The starting design was a 63-residue minibinder that laid two helices against an aminoglycoside phosphotransferase domain-containing protein from Dysgonomonas.

Target sequence, possibly one domain of the protein: MRTETVKDIIELFDSADIMMAYHDMLCGDLIAEGCSRVVYECDYDKSCVVKIHKNVDRLPSDNILEWELWEMVKGMNNDVPKWFAPCVRISENGRILIQKKTTPLTDKQWNNLKEIPTYLSDVKKTNFGMYKGHICMHDYAFTLYRLGISNKMRKISKENRIRS

Starting binder: SAARRERNRRRRRWYRLFRAIRRLLVRALNSPDITPEERAEAEEFAETLDRFLRIFRRALAAA

A model of the two together, with the target as the first chain:
């Protein structure tokens, strides 16, 4: 009787479409679809969302940049980390990012946000959400923090606000 | 809903596949012919596979 070797068994696992298995395991209902990523409810953990890059042939730069920024700021003993929705886990290839779920801002919450740190970029209502009682950015792949921008605050421009 | 049932069906297929791989691994670990090197490799992989299976089990329970 021939039995599979340990190497054969590991190769069987490696030949499965592991990324599709992760996708099927993690992704619940669709929340949003953007240019580079789709965002789903996380069926594994309802306090999170799952962000998945759409194009398998391109570097998942948005996920990687969000992960790296979060890892850079998460341990700081100041207000900087509060401006970002925490990242929980990223896949080895970067294509799957698990991030803490935020609640969409109401118009009152958005209008009450008068100033933001100068290092936040791509400023629009849909990139912010409510997390544990404070407004934070959940889509921050393009933030300027890596450039050493100070803790100065800035007003949100009229271009970034929809006529109200 | 139909979409939720289809997701759970796909999840159960994946879970069955990885459990089958787990059973093959247990068979190899119990083989009298296993080398020390193969045993070490199999035990390391079993830890990885068991973590993976726990995540699937949680996802299926949450659905």
């Amino acid at each position: 009787m021939r039995t599979e070797t340990v190497k054969d068994i590991i190769e069987l696992f490696d030949s499965a479409d592991i990324m599709m298995a992760y996708h099927d395991m993690l992704c619940g209902d669709l929340i949003a679809e953007g240019c580079s990523r789709v965002v789903y409810e996380c069926d594994y953990d309802k306090s999170c969302v799952v962000k998945i890059h759409k194009n398998v042939d391109r570097l998942p730069s948005d996920n990687i940049l969000e992960w790296e920024l979060w890892e850079m700021v998460k341990g700081m003993n100041n207000d900087v980390p509060k401006w970002f929705a925490p990242c929980v886990r990223i896949s080895e290839n970067g294509r799957i990012l698990i991030q803490k779920k935020t609640t969409p801002l109401t118009d009152k919450q958005w209008n009450n946000l008068k100033e933001i740190p100068t290092y936040l970029s791509d400023v629009k209502k849909t990139n912010f959400g409510m997390y544990k009682g404070h407004i934070c950015m959940h889509d921050y792949a393009f933030t300027l923090y890596r450039l050493g921008i100070s803790n100065k605050m800035r007003k949100i421009s009229k271009e970034n606000r929809i006529r109200s | 809903s139909a979409a939720r049932r289809e997701r759970n069906r796909r999840r159960r297929r994946w879970y069955r596949l990885f459990r089958a791989i787990r059973r093959l691994l247990v068979r190899a670990l119990n083989s009298p012919d296993i080398t020390p090197e193969e045993r070490a490799e199999a035990e390391e992989f079993a830890e990885t596979l068991d973590r993976f299976l726990r995540i699937f089990r949680r996802a299926l329970a949450a659905a």

None of these binders was made or assayed, so all structures and binding effects are computed predictions.

On the binder's first helix, Arg7, Arg10 and Arg11 met an acidic patch formed by target Asp24, Asp29 and Asp43. Binder Trp14, Phe18, Ile21, Leu24 and Leu25 continued along a largely nonpolar helical surface. The second helix ran back from target Val6, past Phe13, to Met25 and Tyr44.

## Step 1: R7H, A42Y, F45I

Together, R7H, A42Y and F45I were predicted to destabilize the complex severely. No reliable pose emerged. Binder Arg7 had formed salt bridges with target Asp29 and Asp43, which a shorter, mostly neutral histidine would struggle to keep, though the other swaps may share the blame.

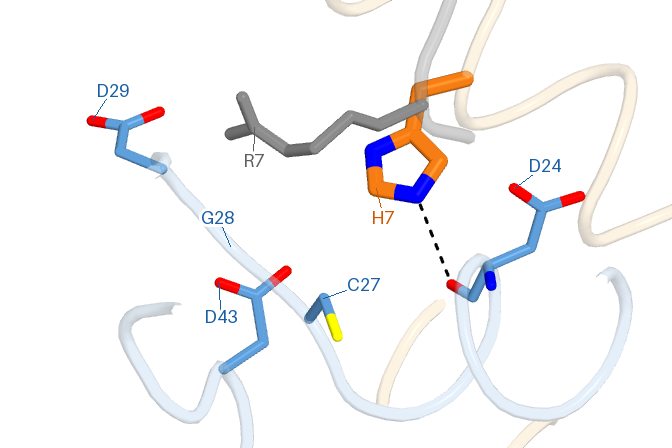
R7H is shown near target Gly28, Asp29 and Asp43, with the old side chain gray, the new one orange and target residues blue. Throughout, dashed lines are the polar contacts of just the one model drawn; the text goes by what most predictions agree on, which may be fewer bonds.

## Step 2: R7A, W14Y, L24F

The predicted effect of R7A, W14Y and L24F was strongly negative, and the binder's placement became uncertain. Alanine removed Arg7's charge, while tyrosine may not have replaced Trp14, which had spanned target Asp17, Met20 and Ala21 and hydrogen-bonded to Asp24.

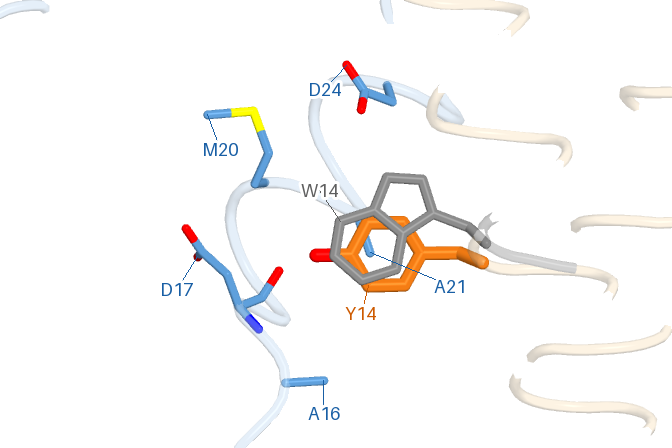
W14Y is overlaid on the earlier pose beside target Asp17, Met20, Ala21 and Asp24.

## Step 3: R7E, R11M, L25Y

R7E, R11M and L25Y were expected to reduce affinity sharply. Binder Arg11 had paired with target Asp43 and hydrogen-bonded to the backbone of Asp24, Met25 and Cys27. Losing that network while pointing glutamate at an acidic patch was plausibly costly, but there was no trustworthy pose to check.

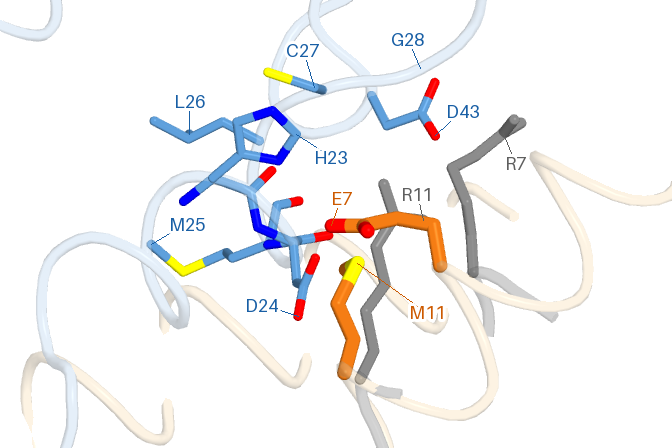
R11M and R7E are overlaid on the earlier pose near target Asp24, Met25, Cys27 and Asp43.

## Step 4: L24R

L24R was predicted to stabilize the complex. Leucine had rested against target Ile9; arginine kept that contact and added a salt bridge to Glu4, in a target loop. Its long nonpolar stem and charged tip apparently suited this edge of the interface. The variant became the working design.

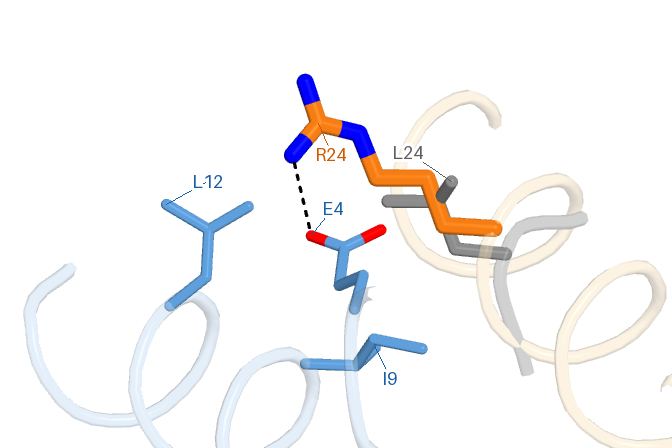
L24R is shown with target Glu4, Ile9 and Leu12.

## Step 5: L17M, E38D, L49N

L17M, E38D and L49N had a large negative predicted effect. Binder Met17 reached target Ala16 and binder Asp38 stayed against target Val6, but Asn49 only grazed target Phe13, where leucine had packed. Some packing on target Leu12 and Met25 also disappeared. A polar amide beside the aromatic ring was a likely liability, though it was not tried alone.

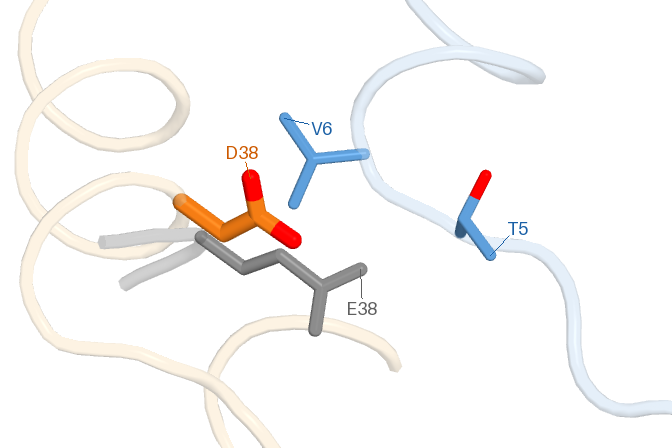
E38D is shown beside target Thr5 and Val6.

## Step 6: L25Q

Lower affinity was expected from L25Q. Leucine had packed against target Ile9, which glutamine hardly reached. New contacts elsewhere, with target Glu4 and Phe13, apparently did not make up for that lost hydrophobic packing.

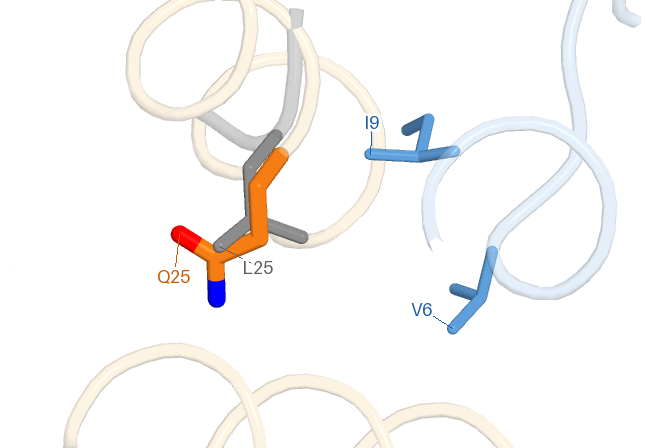
L25Q is shown with target Val6 and Ile9.

## Step 7: A28H

A28H was predicted to destabilize the complex. The first-helix alanine had only brushed target Val6 and Ile9, whereas histidine packed against both and Thr5, and hydrogen-bonded to the Glu4 backbone. These added contacts did not explain the result.

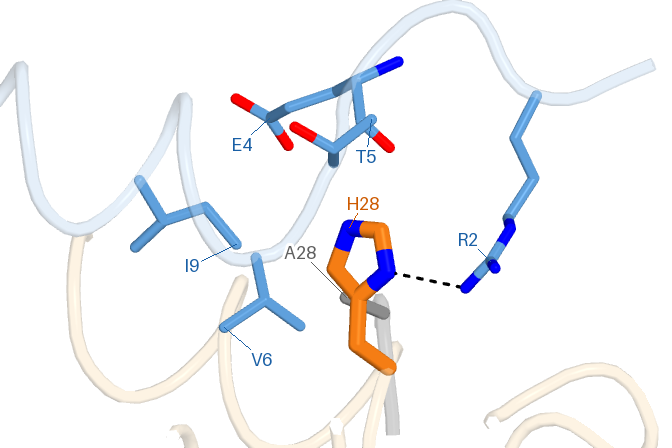
A28H is shown among target Glu4, Thr5, Val6 and Ile9.

## Step 8: R7H, A42E, A62M

For R7H, A42E and A62M, the predicted effect was heavily negative. The binder could not be placed reliably. Arg7's salt bridges were again at stake, and glutamate put a charge where binder Ala42 had met the nonpolar target Val6; either could have contributed.

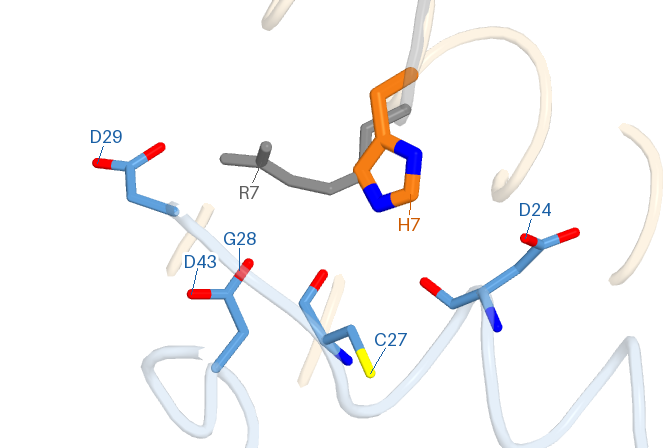
R7H is superimposed on the earlier pose near target Gly28, Asp29 and Asp43.

## Step 9: F45Q, L49I, F52G

F45Q, L49I and F52G were expected to reduce affinity greatly, and left the pose unresolved. All three original second-helix residues had touched target Phe13, with Phe52 also reaching target Ile18 and Tyr22. Removing both rings probably stripped away much of that nonpolar cover, and glycine may have loosened the helix.

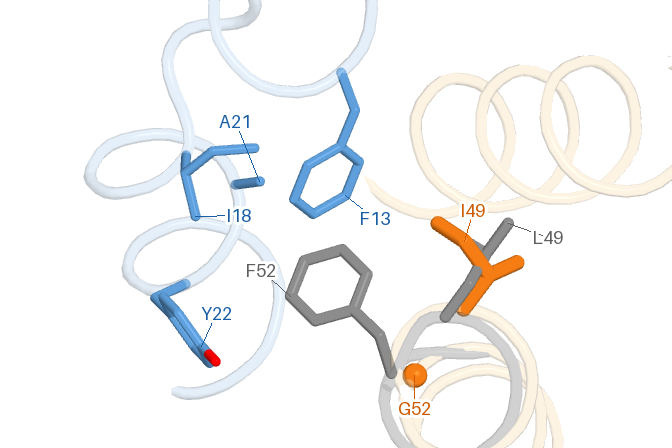
F52G and L49I are overlaid on the earlier pose beside target Phe13, Ile18 and Tyr22.

## Step 10: F56P

On its own, F56P was predicted to destabilize the complex badly. Binder Phe56 had lain against target Ala21 and Met25, and the variant had no dependable pose. Proline lacks the backbone hydrogen-bond donor a helix needs, so it probably distorted the second helix as well as sacrificing packing.

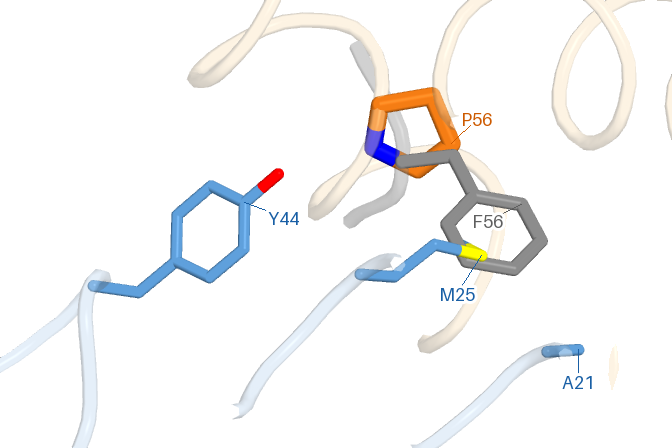
F56P is shown with target Ala21, Met25 and Tyr44.

## Step 11: E38L, L49Q, I55R

A steep drop in affinity was expected from E38L, L49Q and I55R. The new contacts could not be established. Binder Leu49 had covered target Phe13, and binder Ile55 had met target Met25 and Tyr44, so polar replacements at these hydrophobic sites were plausible causes.

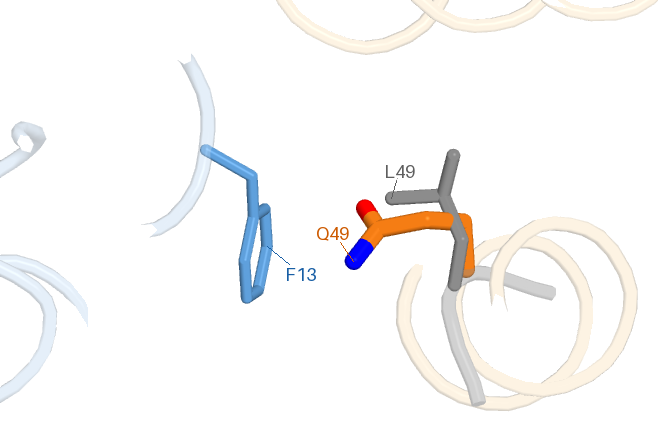
L49Q is superimposed on the earlier pose beside target Phe13.

## Step 12: Y15F, F45L, L60I

The predicted effect of Y15F, F45L and L60I was roughly neutral. Binder positions 15 and 60 made no consistent target contact before or after. Leu45 kept the packing on target Ile10 and Phe13, suggesting that a ring was not essential there. The swaps were not carried forward.

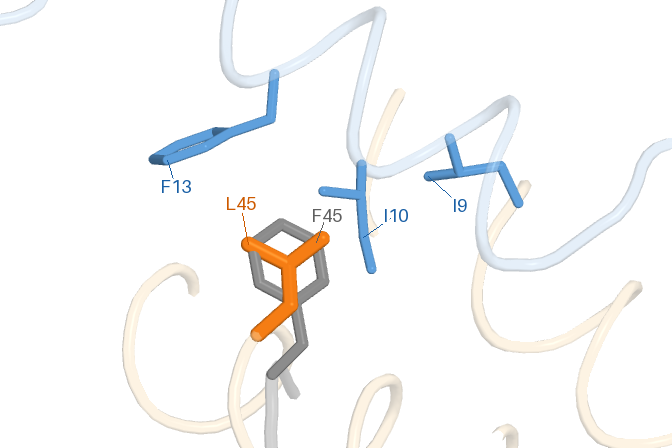
F45L is shown with target Ile9, Ile10 and Phe13.

## Step 13: R11F, I21M, L25W

R11F, I21M and L25W were predicted to destabilize the complex greatly, with no credible pose remaining. Phenylalanine could supply neither Arg11's hydrogen bonds to the target backbone nor its salt bridge to target Asp43. Tryptophan may also have crowded target Ile9.

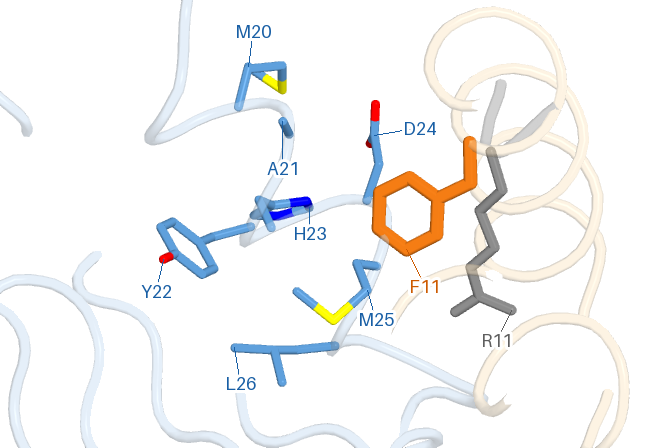
R11F is overlaid on the earlier pose near target Asp24, Met25 and Leu26.

## Step 14: E6A, L17F, F52L

E6A, L17F and F52L were expected to enhance affinity. Binder position 6 had no steady target contact in either form. Phe17 packed against target Leu12 and Ala16, where leucine had merely skimmed Ala16. Leu52 kept target Phe13 and Tyr22 but lost Ile18, while binder Ile55 and Phe56 gained contact with Tyr22. No single swap could be credited, and all three joined Arg24 in the working design.

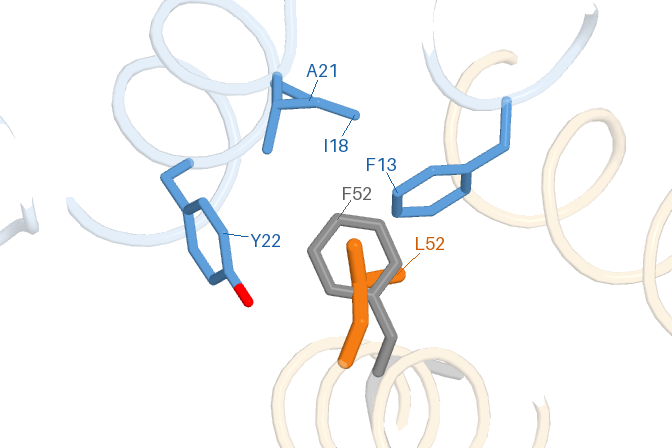
F52L is shown among target Phe13, Ile18, Ala21 and Tyr22.

## Step 15: I21L, F56L, A59V

With I21L, F56L and A59V, the predicted effect was strongly positive. Binder Leu21 added target Ile9 to its contacts with Leu12 and Phe13. Leu56 kept target Met25 but gave up Ala21 and Tyr22, and Val59 met target Asp43 and Tyr44 where alanine had touched Met25.

Elsewhere, binder Arg4 gained a salt bridge to target Asp29, while binder Phe17 lost target Leu12. The reshaped nonpolar side chains may together have let the helices settle more favorably. All three swaps entered the working design.

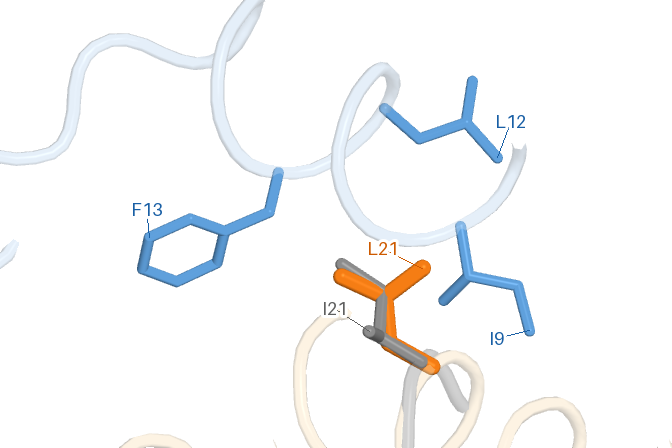
I21L is shown with target Ile9, Leu12 and Phe13.

## Step 16: F18H

F18H was expected to reduce affinity. Phenylalanine had bridged target Phe13, Ile18 and Ala21, whereas histidine retained only Phe13. The smaller, more polar ring probably filled this hydrophobic site less well, and binder Phe18 stayed.

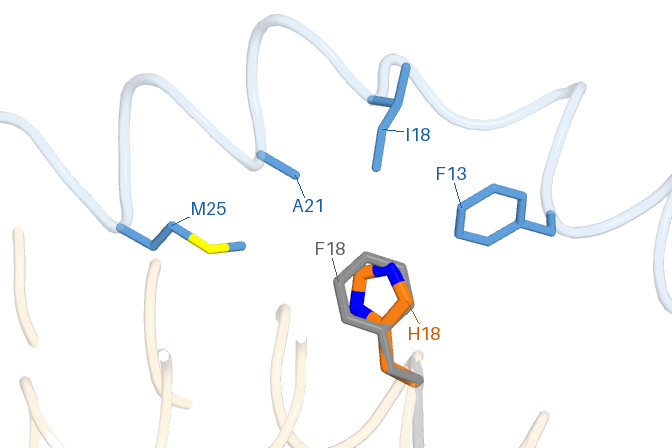
F18H is shown beside target Phe13, Ile18, Ala21 and Met25.

## The final design

The best design came from step 15 and carried E6A, L17F, I21L, L24R, F52L, F56L and A59V. It was predicted to form a far more stable complex than the starting design, with a confidently modelled interface.

Final binder: SAARRARNRRRRRWYRFFRALRRRLVRALNSPDITPEERAEAEEFAETLDRLLRILRRVLAAA

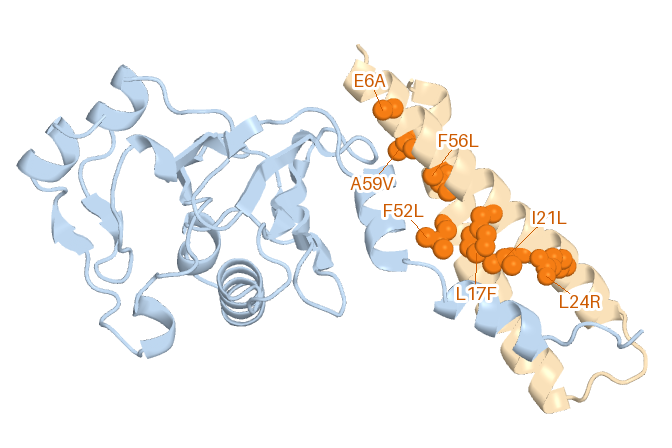
The final complex is shown with the target pale blue, the binder pale orange and side chains changed from the start as orange spheres.

The predictions favor a hydrophobic face with positive charge at both ends. At one end, binder arginines 4, 7, 10 and 11 serve target Asp24, Asp29 and Asp43; at the other, binder Arg24 reaches target Glu4. Between them, the favored binder has aromatics at 14, 17 and 18, leucines at 21, 25 and 49, and phenylalanine or leucine at 45, covering the surface around target Ile9, Phe13 and Ala21. Toward target Tyr22, Met25 and Tyr44, it uses aliphatic Leu52, Ile55, Leu56 and Val59.

Single swaps argue against binder histidine at 18 or 28, glutamine at 25 and proline at 56. With less certainty, because those swaps came in groups, the predictions also disfavor removing binder Arg7 or Arg11 and placing polar side chains against target Phe13.